# Editing a nanobody against quinol monooxygenase YgiN

The target was the quinol monooxygenase YgiN from Cytophagales, or possibly one domain of it.

Target sequence: MKTVKVTYKVSSNFAVQNMDNIKAFIEDIKKMNDPAIRYVSYLGSDKQTFTHIASFENDEAQKRFLSLPSFKSFQVKRDESGLEIGQDIDELSLVAATYKLFD

Starting nanobody: QVQLVESGGGLVQAGGSLRLSCAASGRTSSTKGMGWFRQAQGKEREFVATITLRDGNTYYTNSVKGRFTISRDDATNTVYLQMNSLKPEDTAIYYCAASKIRDLWLLSMDDEYQYWGQGTQVTVSS

The predicted pose of the binder on its target:
């Protein structure tokens, strides 16, 4: 199991478009119906900072997710928008949870 | 075609430091990311660190973050891995790799790299 936290800050004029782009690739994750992928995206109180938390049961699930065209499109559009604060990627270790991430 | 040559490996005591170098040659203009992977005896190859060559953005596996630093020298087409506070668990063959993509997250996956070096041994004694 691998958990990744991604944090970045977009310009204020891109925030709405970024949310729409996120919703698009989240719909594609839902259509995959893959029990080995967990993904959530949060918008900070500044309305510009996004935090994504993604968990994968194995490397193959992560590879399937990273290959999604809508996710790749999201990354290109976000990076071309001119980030105010660049992408920070941190690999997390699970300490505890009140629910099962994977069966 | 891109050729990668690692150097700088060796034997070091725990707590010590090493700097690995990876010199790239050939058709390097299409290369957008470079990274380091390692393989301990009897284990699968694992991601260590990556850098995007245009932007200089970096990503590290959790076990090396704060101890290892990846950097680049565009003038010499060379990427470095500065390894500080070395532990016996860091003992492995270290491989340099180069990729045509610059997506920082994808660059943590070994199958996103098209070119690989021969590897250099790092041994950390207790």
């Amino acid at each position: 199991m691998k958990t990744v936290k991604v944090t970045y800050k977009v310009s204020s004029n891109f925030a709405v478009q970024n949310m729409d782009n996120i919703k698009a690739f989240i719909e594609d994750i839902k259509k995959m119906n893959d029990p080995a992928i967990r993904y959530v995206s949060y918008l900070g109180s500044d309305k510009q900072t996004f935090t994504h938390i993604a968990s994968f049961e194995n490397d193959e699930a992560q590879k399937r997710f990273l290959s999604l065209p809508s996710f790749k499109s999201f990354q290109v559009k976000r990076d071309e928008s001119g980030l105010e604060i660049g992408q920070d990627i941190d690999e997390l270790s699970l300490v505890a949870a009140t629910y099962k991430l994977f069966d | 075609q891109v050729q990668l040559v690692e150097s700088g490996g060796g034997l070091v005591q725990a707590g010590g430091s090493l700097r690995l170098s990876c010199a790239a040659s050939g058709r390097t203009s299409s290369t957008k990311g470079m990274g380091w992977f390692r393989q301990a005896q009897g284990k699968e190859r694992e991601f260590v660190a990556t850098i995007t060559l245009r932007d200089g953005n970096t990503y590290y596996t959790n076990s090396v973050k704060g101890r290892f630093t990846i950097s680049r020298d565009d003038a010499t087409n060379t990427v470095y891995l500065q390894m500080n506070s070395l532990k016996p668990e860091d003992t492995a063959i270290y491989y340099c790799a180069a990729s045509k993509i610059r997506d920082l997250w994808l660059l943590s996956m070994d199958d996103e790299y098209q070119y690989w070096g021969q590897g250099t041994q790092v041994t950390v004694s207790s």

The site on the target combined helical residues between Gln62 and Glu80, strand residues including Val4, Val6, Tyr39, Ala54, Phe56 and Ile89 to Glu91, and a loop carrying Gly86 and Gln87. Numbering runs sequentially along each chain, with no antibody scheme.

All structures and binding effects here were computed, not measured. Each trial made one edit to the nanobody and was compared with the parent sequence, meaning the best design up to that point.

## Trial 1: p.Ile101Arg

Ile101, in the binder's CDR3, had no steady contact with the target. With arginine there, predicted binding was reduced. The variant could not be docked reliably, so contacts offered no explanation, and the edit was dropped.

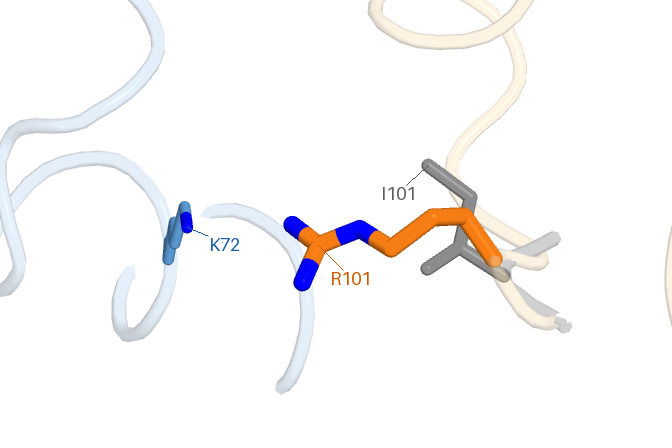
p.Ile101Arg overlaid on the parent's pose with target Lys72, showing the old side chain in gray, the new one in orange and target residues in blue. Dashes in these pictures mark polar contacts in a single prediction; the discussion ignores those that don't recur across predictions.

## Trial 2: p.Asp111Gln

Asp111 in CDR3 formed a salt bridge with target Lys63. The neutral glutamine variant was predicted to bind more tightly and became the parent sequence. Gln111 only grazed target Lys63 and Ser67, but binder Asp103 gained a hydrogen bond to target Gln87. An exposed salt bridge is often worth little, and releasing this one may have let the loop settle differently.

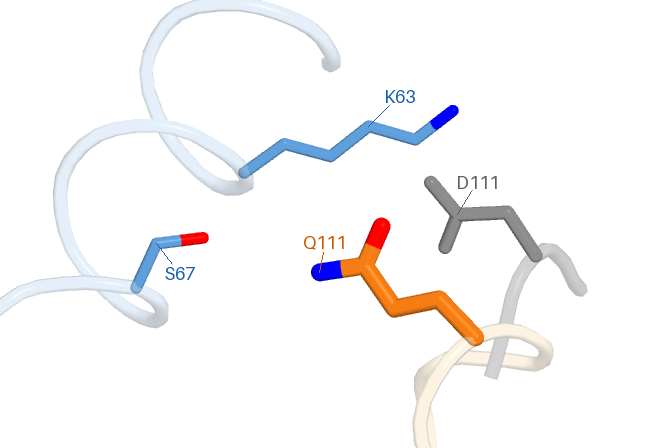
p.Asp111Gln with target Lys63 and Ser67.

## Trial 3: p.Tyr59Trp

Tyr59 in CDR2 rested against Ile89 on a target strand. Enlarging it to tryptophan sharply decreased predicted affinity, and the edit was not kept. No trustworthy pose emerged to show why the larger ring fared poorly in this parent.

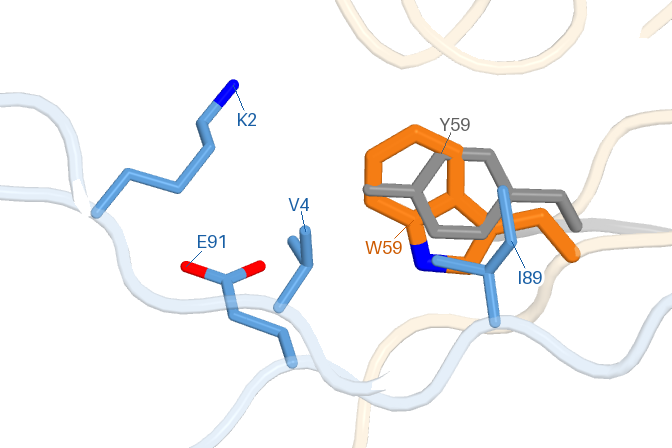
p.Tyr59Trp with target Lys2, Val4, Ile89 and Glu91.

## Trial 4: p.Tyr59Ile

The same tyrosine, lying against target Ile89, was changed to isoleucine. This was predicted to be very harmful, so tyrosine stayed. The binding pose was uncertain, though a short, branched side chain may cover the strand less well than a flat ring.

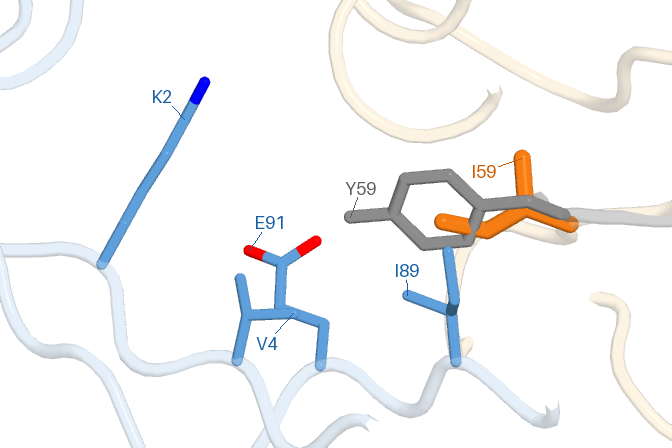
p.Tyr59Ile with target Lys2, Val4, Ile89 and Glu91.

## Trial 5: p.Ile101Arg

Ile101, still without a regular target partner, was changed to arginine in the parent carrying Gln111. Predicted binding was greatly reduced, and the edit was discarded. Again there was no dependable pose. Both results suggested that isoleucine might support the shape of CDR3 in a way that a long, charged side chain could not.

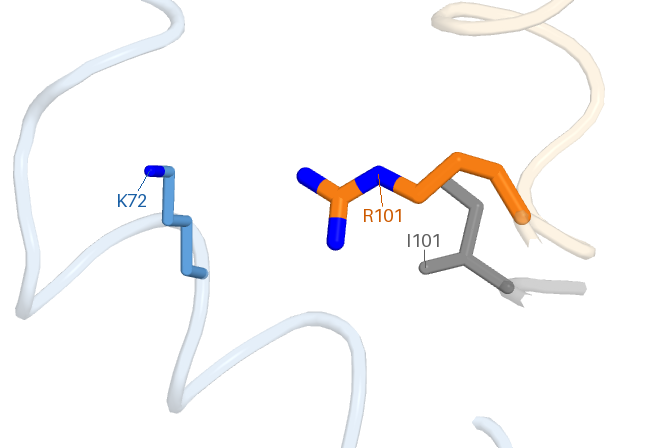
p.Ile101Arg with target Lys72.

## Trial 6: p.Met109Gln

Met109 in CDR3 lay against Lys63 and Leu66 on a target helix. Swapping it for glutamine improved predicted binding, and the edit joined the parent sequence. Gln109 kept the Leu66 contact but not the one with Lys63. Glutamine has a reach similar to methionine's, and its polar tip may better suit a partly exposed position.

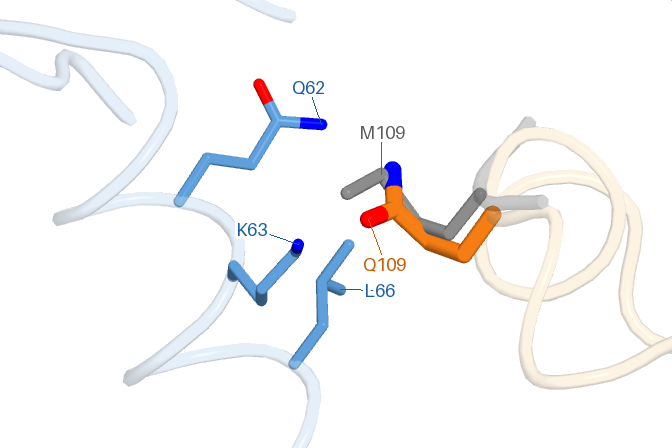
p.Met109Gln with target Gln62, Lys63 and Leu66.

## Trial 7: p.Trp105Met

Trp105 in CDR3 nestled among target Val4, Val6, Tyr39, Ala54, Phe56, Phe65, Leu66, Phe71 and Ile89. With methionine in its place, the nanobody was predicted to bind far more weakly, and tryptophan was retained. The variant had no reliable placement. A slim, flexible chain probably could not fill the hydrophobic pocket that held the double ring.

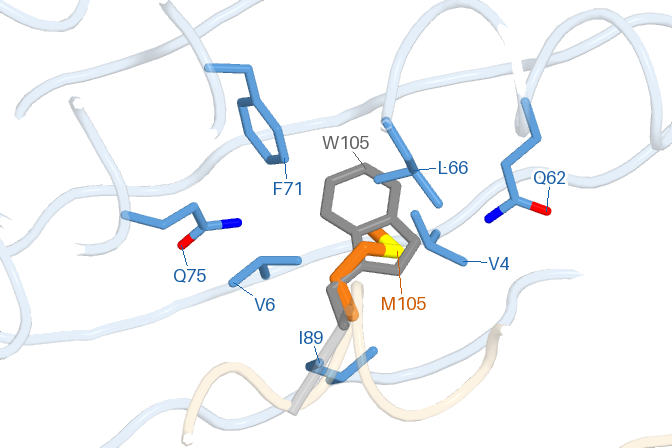
p.Trp105Met with target Val4, Val6, Gln62, Leu66, Phe71, Gln75 and Ile89.

## Trial 8: p.Trp105Tyr

Tyrosine, another aromatic, replaced Trp105 in that pocket between the target's strands and helices. Predicted affinity decreased steeply, and the parent stood. The pose was unresolved, but a smaller ring would likely leave empty space, and its hydroxyl could be costly to bury.

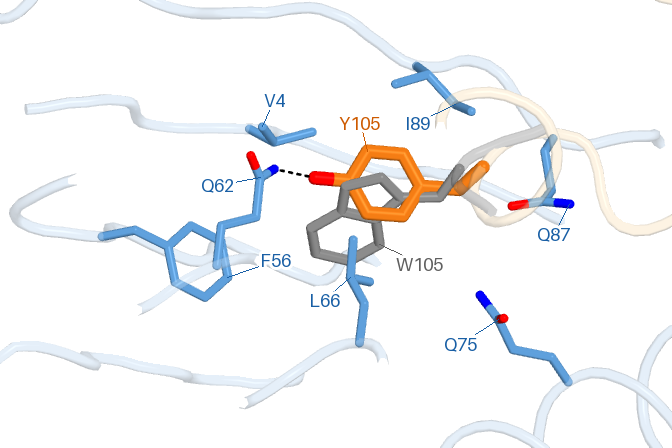
p.Trp105Tyr with target Val4, Phe56, Gln62, Leu66, Gln75, Gln87 and Ile89.

## Trial 9: p.Gln109Leu

Binder Gln109, which touched target Leu66, became leucine. The edit was predicted to be strongly harmful and was set aside. Leu109 still touched Leu66, so the contacts did not explain the loss. With glutamine ahead of both methionine and leucine, the position seemed to prefer a polar, unbranched side chain.

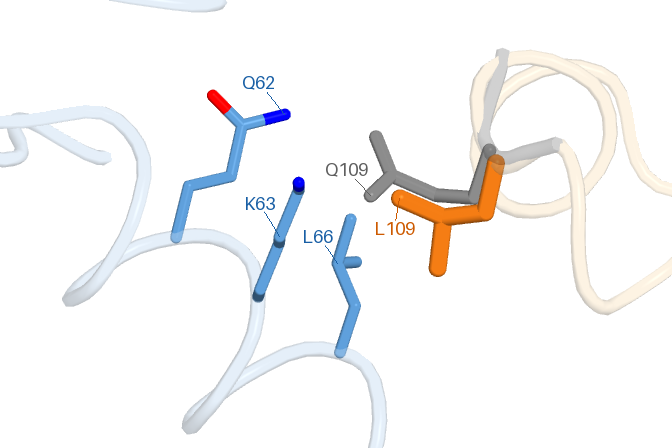
p.Gln109Leu with target Gln62, Lys63 and Leu66.

## Trial 10: p.Tyr59Trp

Tyr59, against target Ile89, was changed to tryptophan in the parent carrying Gln109 and Gln111. Predicted affinity increased, and the edit was carried forward.

Trp59 kept the packing on Ile89 and added a hydrogen bond to its backbone, a natural job for the indole NH. Other hydrogen bonds appeared from binder Asn57 to the backbone of target Gln87, from the binder's Leu104 backbone to Gln87, and from binder Trp105 to target Gln62. Meanwhile, binder Asn62 stopped packing against target Glu91, and Trp105 lost touch with Ile89.

This parent differed from the one in trial 3 only at position 109. The benefit of tryptophan may therefore have depended on Gln109, although the reversal could also reflect uncertainty in the predictions.

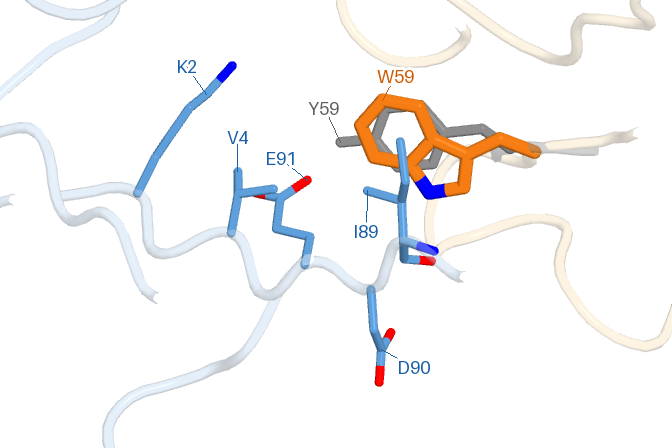
p.Tyr59Trp with target Lys2, Val4, Ile89, Asp90 and Glu91.

## Trial 11: p.Leu104Val

Leu104 in CDR3 leaned on target Gln87 and Ile89, and its backbone hydrogen-bonded to Gln87. The valine variant was predicted to bind more weakly and was not adopted. Val104 hardly reached either residue, and binder Asn57, Trp59 and Asn62 lost their hydrogen bonds to the target backbone. The packing lost in trial 10 returned, but leucine's extra length was probably needed to seat this side of the interface.

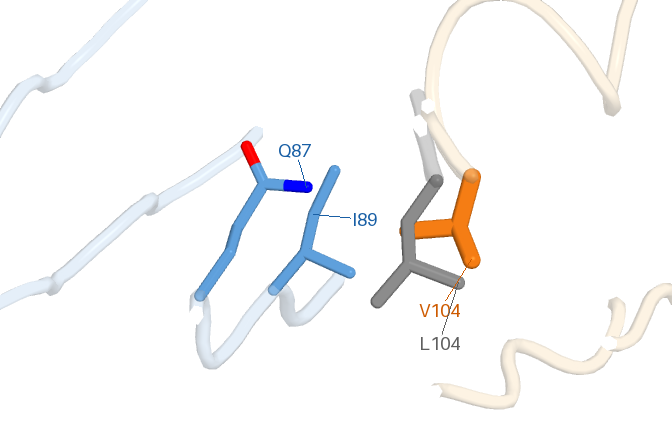
p.Leu104Val with target Gln87 and Ile89.

## Trial 12: p.Arg54Lys

Arg54 in the binder's CDR2 made no lasting contact with the target. Lysine left predicted binding essentially unchanged, and the parent kept arginine. Lys54 found no steady partner either, as might be expected when one positive side chain replaces another outside the contact surface.

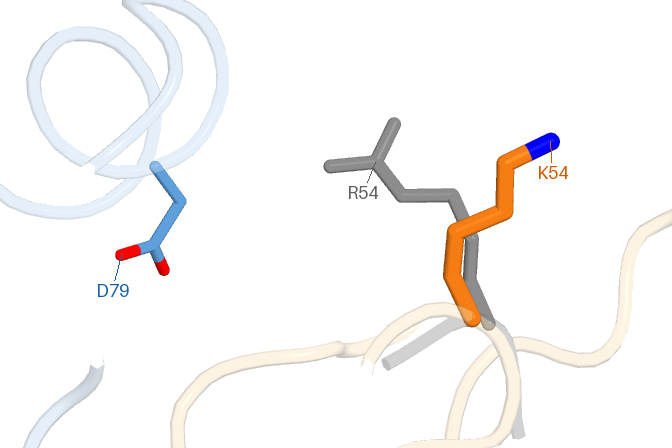
p.Arg54Lys with target Asp79.

## Trial 13: p.Trp105Leu

Binder Trp105, which occupied the hydrophobic pocket and now also hydrogen-bonded to target Gln62, was changed to leucine. Predicted binding was severely reduced, and the edit was rejected. No convincing pose was found. Leucine is hydrophobic but much smaller, and its side chain cannot donate a hydrogen bond.

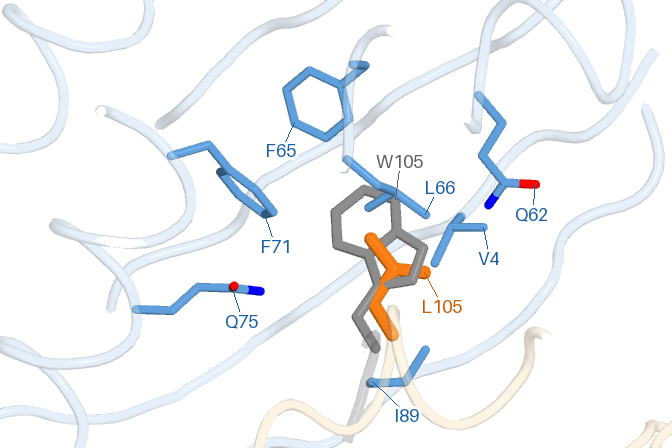
p.Trp105Leu with target Val4, Gln62, Phe65, Leu66, Phe71, Gln75 and Ile89.

## Trial 14: p.Asp103Asn

Asp103 in CDR3 sat against target Gln75, hydrogen-bonded to Gln75 and Gln87, and formed a salt bridge with Arg78, close to the like charge of Asp79. Neutralizing it to asparagine was predicted to be harmful, so aspartate remained.

Asn103 held on to Gln75 and gained a hydrogen bond to Asp79, but lost Arg78 and Gln87. Binder Asn57 and Leu104 also lost their hold on Gln87. The carboxylate's links apparently outweighed any repulsion from Asp79.

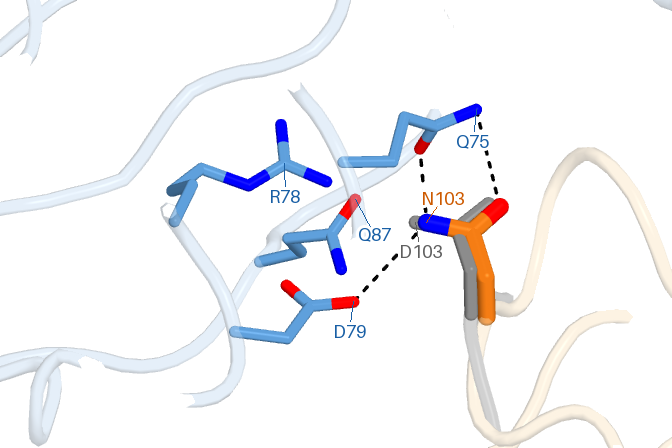
p.Asp103Asn with target Gln75, Arg78, Asp79 and Gln87.

## Trial 15: p.Asn57Asp

Asn57 in CDR2 hydrogen-bonded to the backbone of target Gln87. With aspartate, predicted affinity decreased, and the edit was dropped. Asp57 made no steady contact and binder Leu104 came away from Gln87, though binder Gln111 settled against target Lys63. Asparagine's amide can donate a hydrogen bond to a backbone carbonyl while a carboxylate cannot, which may account for the loss.

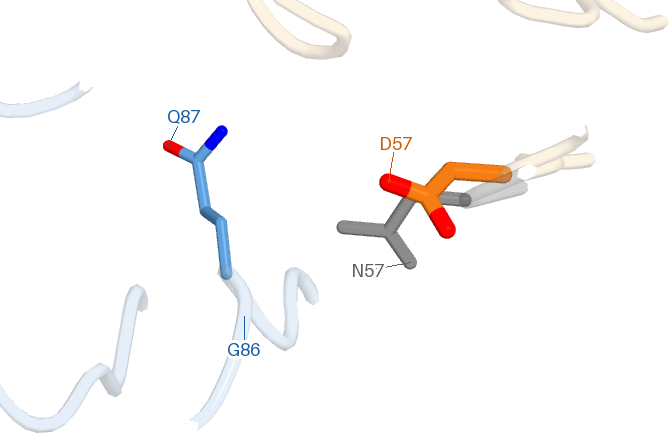
p.Asn57Asp with target Gly86 and Gln87.

## Trial 16: p.Trp105Phe

Phenylalanine replaced binder Trp105, the pocket residue bonded to target Gln62. This variant was predicted to bind much more weakly and was not kept. Its placement was uncertain, as with methionine, tyrosine and leucine. Neither aromatic nor hydrophobic character appeared sufficient without the size and shape of the indole.

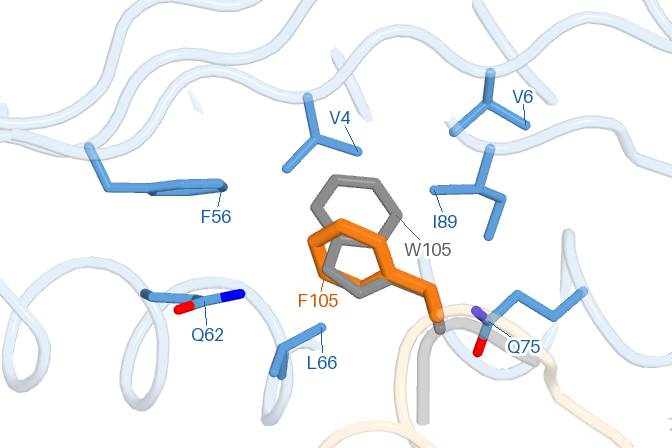
p.Trp105Phe with target Val4, Val6, Phe56, Gln62, Leu66, Gln75 and Ile89.

## Trial 17: p.Asp103Thr

Binder Asp103, linked to target Gln75, Arg78 and Gln87, became threonine. Predicted binding was markedly reduced, leaving the parent in place. Thr103 merely rested against Gln75. Binder Asn57, Trp59 and Leu104 lost their hydrogen bonds to the target, while Asn62 regained packing against target Glu91. Threonine probably cost more than asparagine because it gave up the hydrogen bonding as well as the charge.

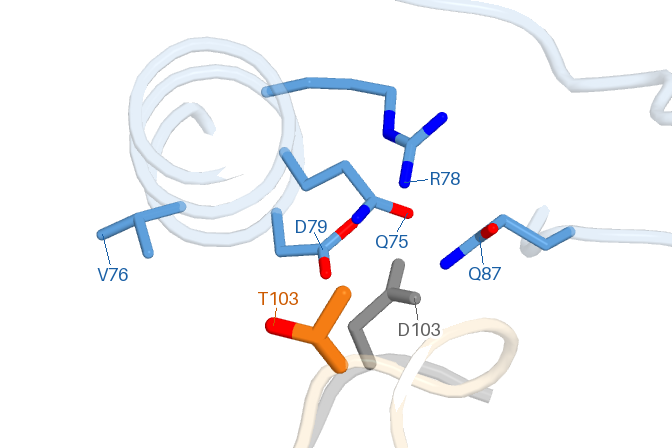
p.Asp103Thr with target Gln75, Val76, Arg78, Asp79 and Gln87.

## Trial 18: p.Leu106Pro

Leu106 in CDR3 lay across target Leu66, Lys72 and Gln75. Proline was predicted to be highly harmful, and leucine was retained. The variant could not be positioned with any certainty. Proline offers less packing surface and restricts the backbone, which might have displaced the neighboring Trp105.

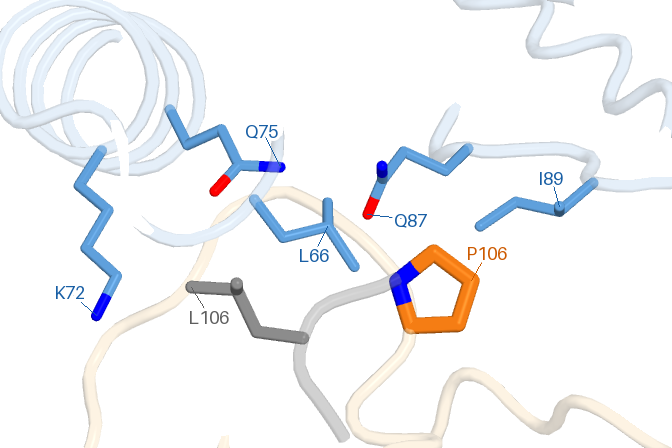
p.Leu106Pro overlaid on the parent's pose with target Leu66, Lys72, Gln75, Gln87 and Ile89.

## The final design: p.Tyr59Trp/p.Met109Gln/p.Asp111Gln

The best design came from trial 10. It was predicted to bind much more tightly than the starting nanobody, with moderate confidence in the modelled interface.

Final sequence: QVQLVESGGGLVQAGGSLRLSCAASGRTSSTKGMGWFRQAQGKEREFVATITLRDGNTWYTNSVKGRFTISRDDATNTVYLQMNSLKPEDTAIYYCAASKIRDLWLLSQDQEYQYWGQGTQVTVSS

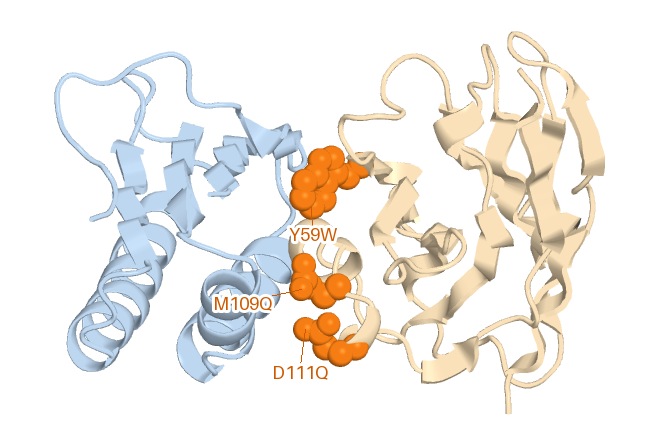
The whole final complex, with the target in pale blue, the binder in pale orange and the side chains that differ from the start as orange spheres.

## What this target wants from a binder

Above all, the predictions favored tryptophan at binder position 105, filling the target's hydrophobic pocket and hydrogen-bonding to its Gln62. On either side they favored leucine, at 104 to reach target Gln87 and Ile89, and at 106 to cover the helical surface. Position 103 did best with aspartate, connecting target Gln75, Arg78 and Gln87.

In CDR2, the models favored hydrogen-bond donors facing the target backbone: Asn57 and, once Gln109 was present, Trp59. At 109 and 111 they preferred neutral, polar glutamine. Binder Asn62 bonded to the backbone of target Glu91, and binder Lys65 and Glu112 formed salt bridges with target Asp90 and Lys72, but none of these was tested by an edit.

The predictions argued against smaller side chains at 104 or 105, proline at 106, losing the charge at 103, an acid at 57, isoleucine at 59, leucine at 109 and arginine at 101.